The binder covers a mostly helical patch on the Klebsiella/Raoultella serine/threonine-protein kinase PknK, in a sequence that may be one domain of the protein. The patch combines small nonpolar side chains with tryptophans and with arginines on neighboring loops. All structures and binding outcomes here are computer predictions, not measurements.

Target: MKIASLSPALQNDPEHLLRNIRGGTRSIARYLKEVVLDPLPEEVLDFLVKTSFLNRVNAGLCNAVTGRDDGKAMLAWIERHNLFLSALDEQGYWFRYHPLLQETLRAILQQSNDIYPKQLHELASHWFVEQRLWSEAVRHALAAGSPFIAPDRMAPARSHWRKKGI

Starting binder: SGLLRRVYEAFVSDTKELKESYRSGIKSGSLSPEEAKAYREKIKAYKKMRKEMYKILKEEEAKQ

Modelled complex:
């Protein structure tokens, strides 16, 4: 692993760090960018930015979207360094980024000239087809075809899919 | 044809495989009542999803 160590404050108690931030959402987003994201190795930041559009992540999905083959090691590193990654299951297969971190990363994604969200959605849709996760596959296929990214247009197969159309 | 059409076609294929698996299980007698019910519920959900997916596909293609 070539990634440099993070600041001691972040490594020791990231939840306490977030609780000490005073002010609105804008103050938290600026803090996350300046204190958490700016010090990151470029490779880690690129990984986080390219996967930030996903509602949930795992090693395989991250590999499919980023073109990497080390998504498991990368997610383990991110979790170990307290970069606001939460396991969603006991097996540690699915993870979610903290919503405020994810929002900050998505803003970076939208401002990038080198990363094309359409292509990321196409890669995600393909992976979800392979996994037979059909609602997610359709949602990303729609997002790939729209100038406005609308990830919530289609609900999961078991939910009230048509609710958005009412 | 675009990405959404390819997703739709893959889903139609998966639905066909699911129905064939159910039919085979019924014919062989290998399904418990619970398994047979689970198959029927999944097939019903898949048919519903196919209709919604096709509607979305037609709407998107009409924008072309």
């Amino acid at each position: 692993m070539k990634i440099a160590s993070l600041s001691p404050a972040l490594q020791n108690d990231p939840e306490h760090l977030l609780r000490n931030i005073r002010g609105g959402t804008r103050s938290i987003a600026r803090y996350l960018k300046e204190v958490v994201l700016d010090p990151l190795p470029e490779e880690v930041l690129d990984f986080l930015v390219k996967t930030s559009f996903l509602n949930r992540v795992n090693a395989g999905l991250c590999n499919a979207v980023t073109g990497r083959d080390d998504g498991k090691a990368m997610l383990a590193w991110i979790e170990r360094h307290n970069l606001f990654l939460s396991a969603l299951d006991e097996q540690g297969y699915w993870f979610r980024y903290h919503p405020l971190l994810q929002e900050t990363l998505r803003a970076i994604l939208q401002q990038s000239n080198d990363i094309y969200p359409k292509q990321l959605h196409e890669l995600a849709s393909h992976w979800f087809v392979e996994q037979r996760l059909w609602s997610e596959a359709v949602r990303h296929a729609l997002a790939a075809g729209s100038p406005f990214i609308a990830p919530d247009r289609m609900a999961p197969a078991r939910s009230h899919w048509r609710k958005k159309g009412i | 044809s675009g990405l959404l059409r390819r997703v739709y076609e893959a889903f139609v294929s998966d639905t066909k495989e699911l129905k064939e698996s159910y039919r085979s299980g019924i014919k062989s007698g290998s399904l418990s009542p619970e398994e047979a019910k689970a198959y029927r519920e999944k097939i019903k959900a898949y048919k519903k999803m196919r209709k919604e997916m096709y509607k979305i596909l037609k709407e998107e293609e009409a924008k072309q």

The binder is a 64-residue miniprotein that meets the target with two helices. Each variant carries one or two swaps in the binder and is compared with the current lead, initially the starting design.

What does E17D do? Glu17, on the binder's first helix, forms a salt bridge with target Arg132.

Result: The variant is a far poorer predicted binder, with no reliable placement on the target. Aspartate keeps the charge but is one carbon shorter, so it may struggle to reach the arginine.

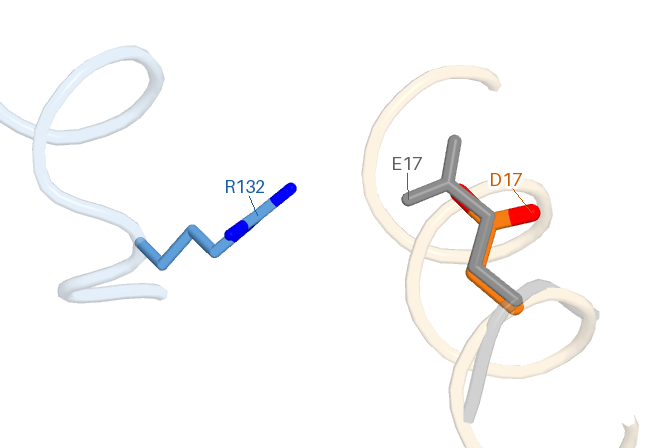
E17D near target Arg132, overlaid on the earlier pose, with the old side chain gray, the new one orange and target residues blue. Throughout, dashed lines are the polar contacts of just the one model drawn; the text goes by what most predictions agree on, which may be fewer bonds.

How does K63R fare? Lys63, near the end of the second helix, has no lasting contact with the target.

Result: The swap is predicted to be tolerated, and the lead stays. Arginine finds no steady partner either, as might be expected when one positive side chain replaces another outside the interface.

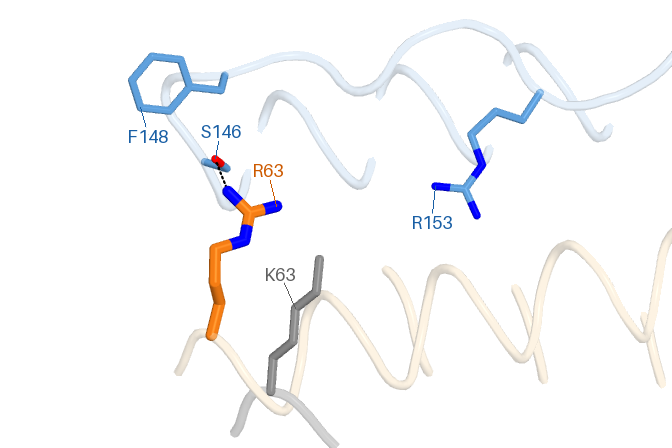
K63R with target Ser146, Phe148 and Arg153.

What happens with M49F and I56L together? On the second helix, Met49 rests against target Trp134 and Trp161, and Ile56 against target Leu142 and Met154.

Result: Predicted affinity decreases sharply, and the pair is dropped. The variant has no dependable pose to inspect. A rigid ring in place of flexible methionine may fit poorly in this particular design, but the two swaps cannot be separated.

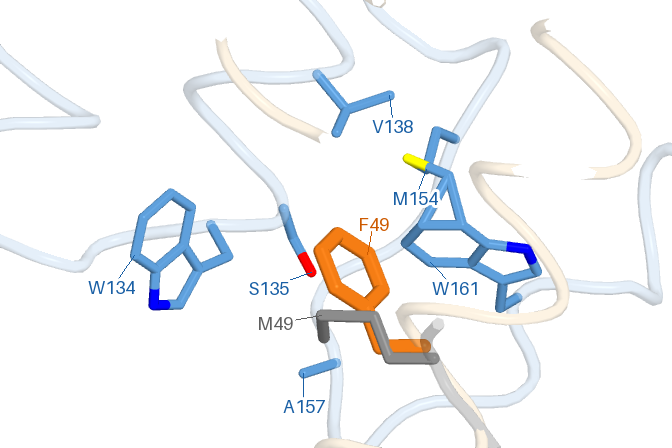
M49F overlaid on the earlier pose, with target Trp134, Ser135, Val138, Met154, Ala157 and Trp161.

What is the effect of L4F? Leu4, at the start of the first helix, lies against target Ala141.

Result: The calculation strongly disfavors it, and the binder's position becomes uncertain. Contact with an alanine requires a close approach, which may leave too little room for a phenyl ring.

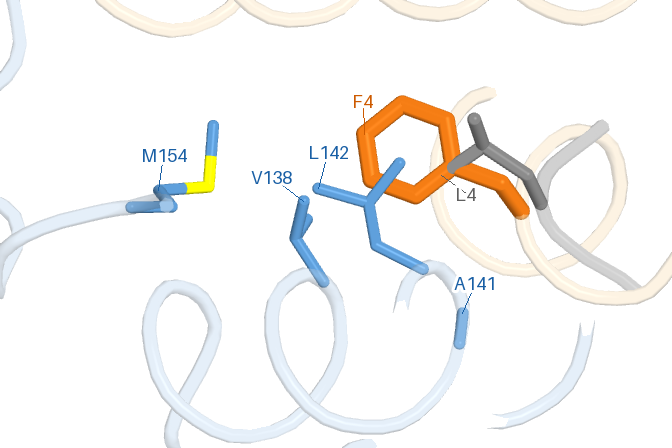
L4F overlaid on the earlier pose, with target Val138, Ala141, Leu142 and Met154.

How does the design respond to F11V? Phe11, on the first helix, leans on target Trp134.

Result: The predicted effect is strongly negative, and no trustworthy pose emerges. Valine is nonpolar too, but it is probably too short to cover the tryptophan's broad ring.

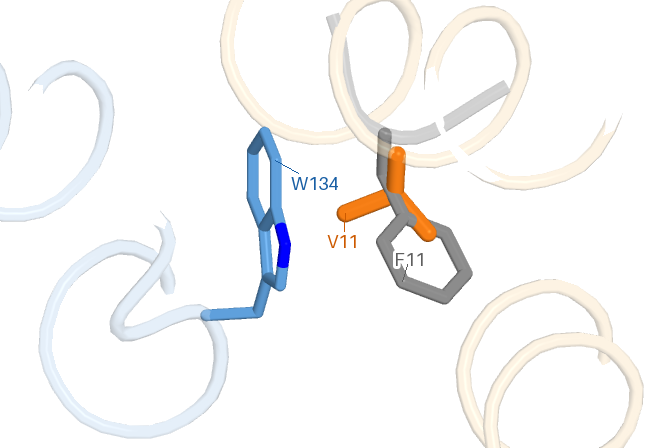
F11V overlaid on the earlier pose beside target Trp134.

What do K42E and Y46R do together? Both sit on the second helix, where Lys42 has no regular target partner and Tyr46 only grazes target Trp134.

Result: This variant is a much better predicted binder and becomes the current lead. Glu42 lies against target Trp161, and its negative charge plausibly suits an arginine-bearing loop better than lysine's positive one. Yet Arg46 sits near the like charge of target Arg162, and binder Asp14 loses a hydrogen bond to Trp134. The gain can be credited only to the pair.

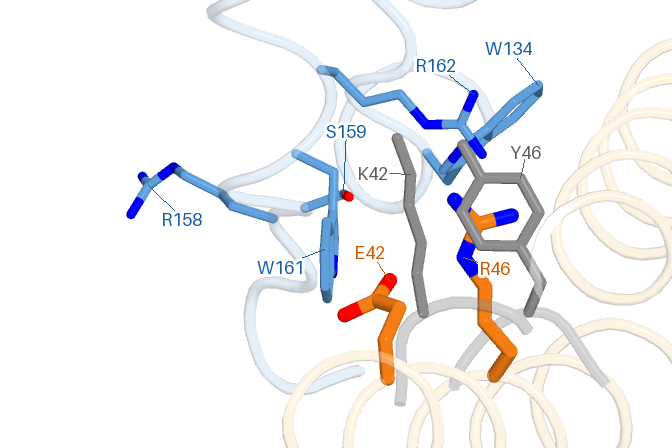
K42E and Y46R with target Trp134, Arg158, Ser159, Trp161 and Arg162.

What follows from E35V with E60L? Toward opposite ends of the second helix, Glu35 brushes target Trp161 and Glu60 rests on target Leu142.

Result: Predicted affinity falls steeply. Val35 has no steady contact, and Leu60 hardly reaches Leu142. Binder Ile56 also loses target Leu142 and Arg153, and binder Glu59 loses its salt bridge to Arg153. Removing two acids opposite a positively charged surface may loosen this helix.

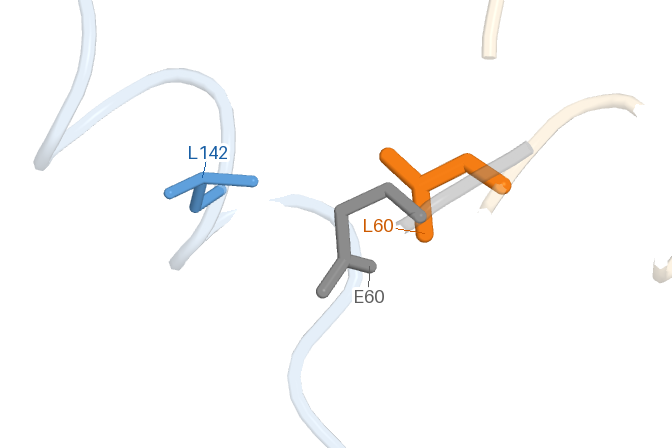
E60L beside target Leu142.

How do V7Q and A38F fare? Val7, on the first helix, nestles against target Val129 and Ala137, while Ala38, on the second, touches target Trp161.

Result: The pair is predicted to be very damaging, leaving no credible pose. Glutamine brings a polar group to a nonpolar spot, and phenylalanine adds bulk where a methyl group made contact. Either could be responsible.

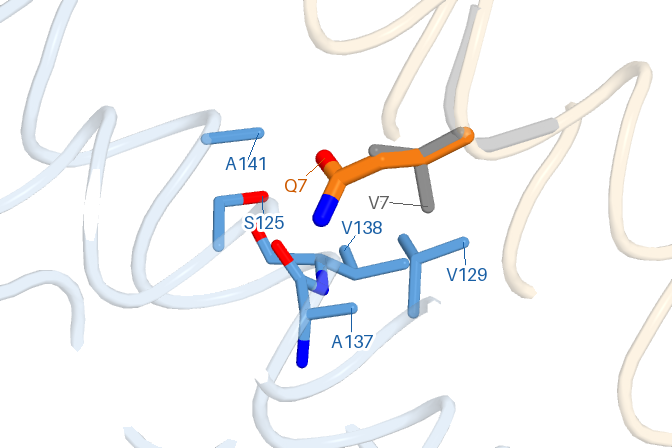
V7Q overlaid on the earlier pose, with target Ser125, Val129, Ala137, Val138 and Ala141.

What does I56L do alone? In the current lead, Ile56 touches target Val138, Leu142, Arg153 and Met154.

Result: Predicted affinity is essentially unchanged, so the lead keeps isoleucine. Leu56 retains only Arg153 and Met154. Binder Glu60 leaves target Leu142, while binder Leu18 gains target Trp161. The site seems to accept either shape of this nonpolar side chain.

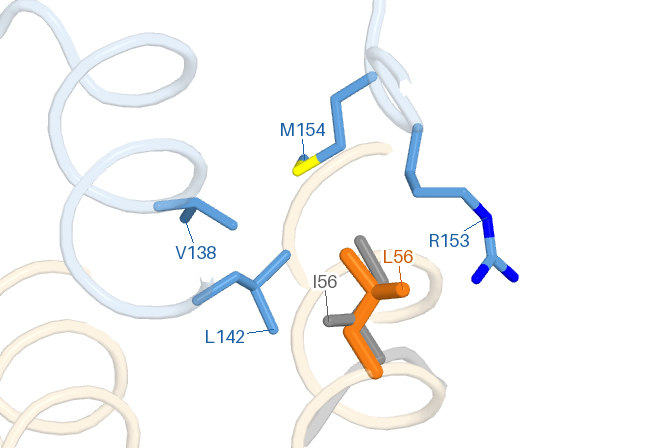
I56L with target Val138, Leu142, Arg153 and Met154.

What comes of L18Q? Leu18, on the first helix, makes no consistent target contact in the current lead.

Result: The predicted effect is neutral, and the swap is not kept. Gln18 skims target Trp161, and binder Met53 picks up target Trp134. This position is probably peripheral enough to take a polar group.

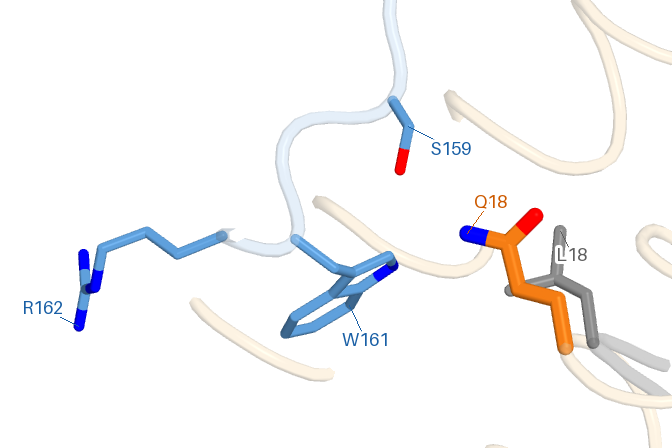
L18Q with target Ser159, Trp161 and Arg162.

What happens with I56Y and E59K? Ile56 sits against target Val138, Leu142, Arg153 and Met154, and Glu59, a turn further along, forms a salt bridge with Arg153.

Result: The calculation disfavors this variant. Tyr56 holds only Leu142 and Met154, and Lys59 has no steady partner. Binder Leu4 loses target Val138, and binder Glu60 loses Leu142. Reversing the charge opposite Arg153 is a likely cost, though tyrosine's bulk may also contribute.

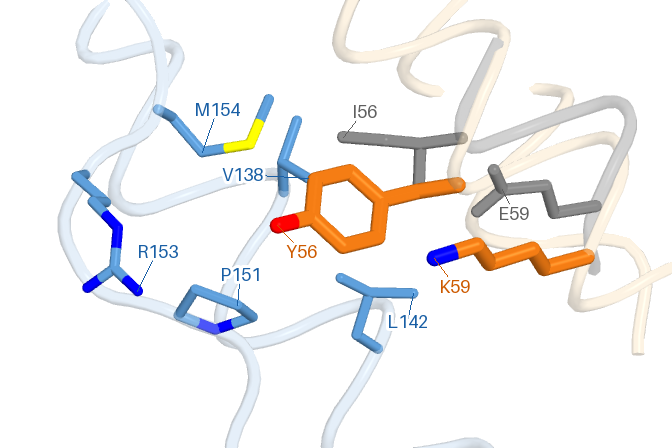
I56Y and E59K with target Val138, Leu142, Pro151, Arg153 and Met154.

What is the effect of Y39S? Tyr39, on the second helix, lies against target Trp161.

Result: The variant is about as good a predicted binder as the lead, which stays. Ser39 makes no lasting contact, and the binder shifts on the target. The ring appears dispensable, perhaps because the new position compensates.

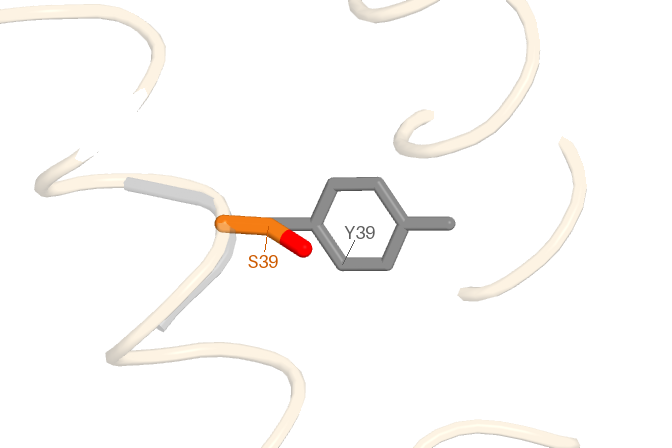
Y39S, with the old binder overlaid on the new pose and no target residue close enough to be drawn.

How does the design respond to A10H with R46A? Ala10, on the first helix, touches target Trp134, and Arg46 lies near the positive charge of target Arg162.

Result: The predicted effect is strongly negative. His10 touches target Val129 as well as Trp134, Ala46 has no steady contact, and binder Lys63 comes near the like charge of target Arg153. Histidine may crowd the first helix, or Arg46 may help in a way its contacts do not reveal.

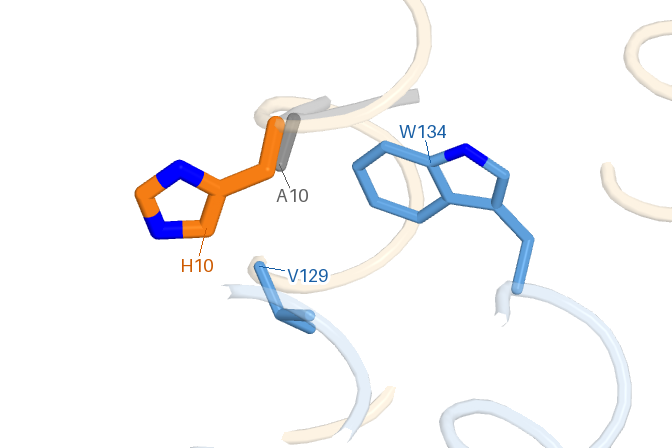
A10H with target Val129 and Trp134.

What do F11E and E52D do together? Phe11 rests on target Trp134, while Glu52, on the second helix, just reaches target Met154 and Ala155.

Result: Predicted affinity decreases. Glu11 still lies on Trp134, Asp52 grazes only Met154, and binder Lys63 again approaches target Arg153. Glutamate may offer the reach that valine lacked while still being a worse partner for tryptophan than an aromatic ring, although the second swap clouds that reading.

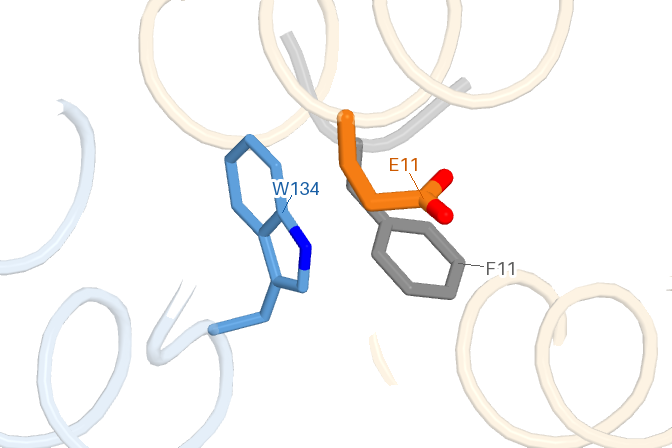
F11E beside target Trp134.

How does R6E fare? Arg6, early in the first helix, has no stable contact with the target.

Result: The swap is predicted to be advantageous and joins K42E and Y46R in the current lead. Glu6 makes glancing contact with target His126, and binder Met53 gains target Trp134. These small changes hardly explain the gain, which may instead reflect less positive charge on a binder facing several arginines.

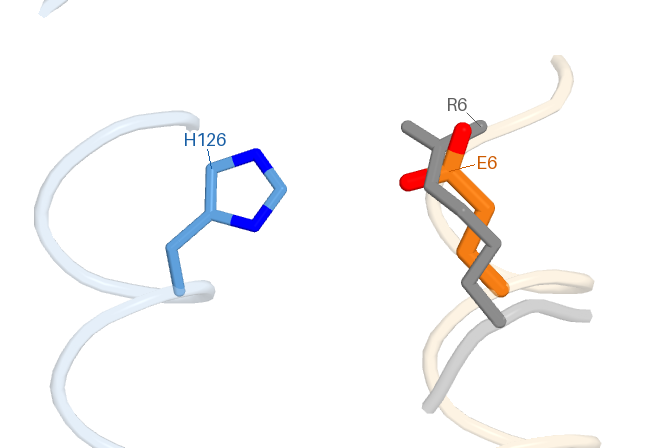
R6E beside target His126.

What do M49F and I56L do on this lead? Met49 now touches target Trp134 and Met154, and Ile56 touches target Leu142.

Result: Predicted affinity increases, and both swaps are carried into the current lead. Phe49 contacts target Trp134, Ser135, Val138, Met154 and Ala157, while Leu56 lies on Arg153 and Met154. Binder Met53 lets go of Trp134, and binder Glu60 of Leu142. The ring probably fills a hollow, and I56L alone was neutral, though on an earlier lead. The same pair was heavily disfavored in the starting design, so its predicted value depends on the swaps kept since then.

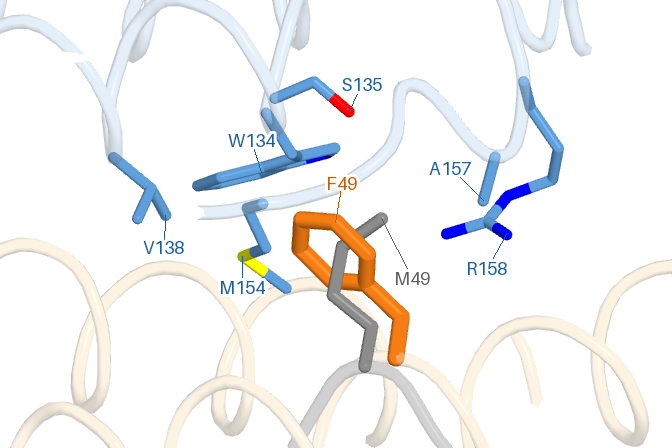
M49F with target Trp134, Ser135, Val138, Met154, Ala157 and Arg158.

What happens with S21R and E42L? Binder Ser21 lightly touches target Lys163. Glu42 lies against target Arg158 and Trp161 and in this lead forms a salt bridge with Arg158.

Result: The variant is a far poorer predicted binder and is set aside. Arg21 sits near the like charge of target Arg132, and Leu42 touches target Trp161 and Ile166 but cannot form the bridge. Binder Leu18 and Ala38 lose Trp161 and binder Leu4 loses target Val138, although binder Glu60 regains target Leu142. Added repulsion and the missing bridge could both contribute.

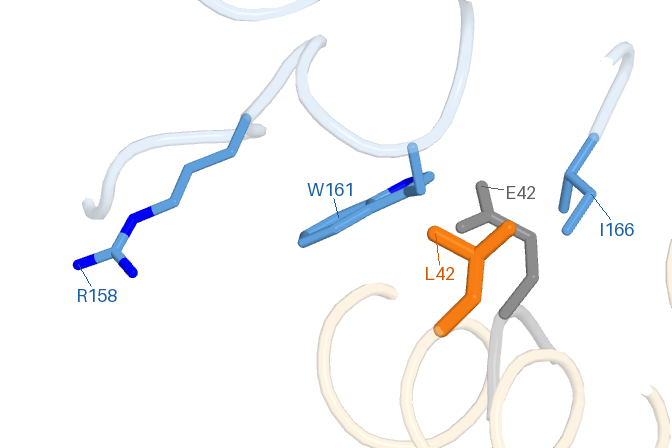
E42L with target Arg158, Trp161 and Ile166.

The best design overall carries R6E, K42E, Y46R, M49F and I56L. It is a much better predicted binder than the starting design, and its interface is modelled with confidence.

Final binder: SGLLREVYEAFVSDTKELKESYRSGIKSGSLSPEEAKAYREEIKARKKFRKEMYKLLKEEEAKQ

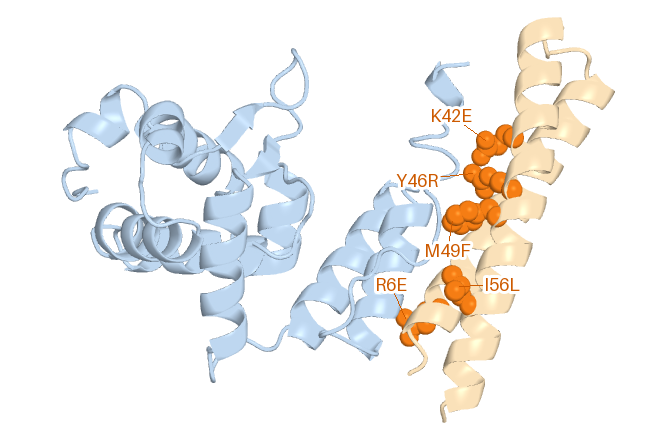
The final complex, with the target pale blue, the binder pale orange and side chains that differ from the start shown as orange spheres.

Against this target, the predictions favor a closely fitted nonpolar core. Binder Leu3, Leu4 and Val7 cover the region around target Val129, Ala137 and Ala141, while binder Ala10 and Phe11 lie on target Trp134. Position 11 does best with its aromatic ring. On the second helix, Met53 meets target Val138, and position 56 takes leucine or isoleucine near target Met154. Phenylalanine at 49 is favored with Leu56, but only in the design that already has Glu6, Glu42 and Arg46. Binder Leu18, Ala38 and Tyr39 flank target Trp161, though 18 and 39 each tolerate a polar replacement.

Around this core, the predictions favor acidic side chains: binder Asp14 opposite target Arg132, Glu42 opposite Arg158, Glu59 opposite Arg153, and Glu6 at the edge. They argue against shortening binder residues 11 or 17 and against enlarging residue 4. On the less certain evidence of paired swaps, they also discourage a polar residue at 7, bulk at 10 or 38, a positive charge at 21, and giving up Arg46 or the acids of the second helix.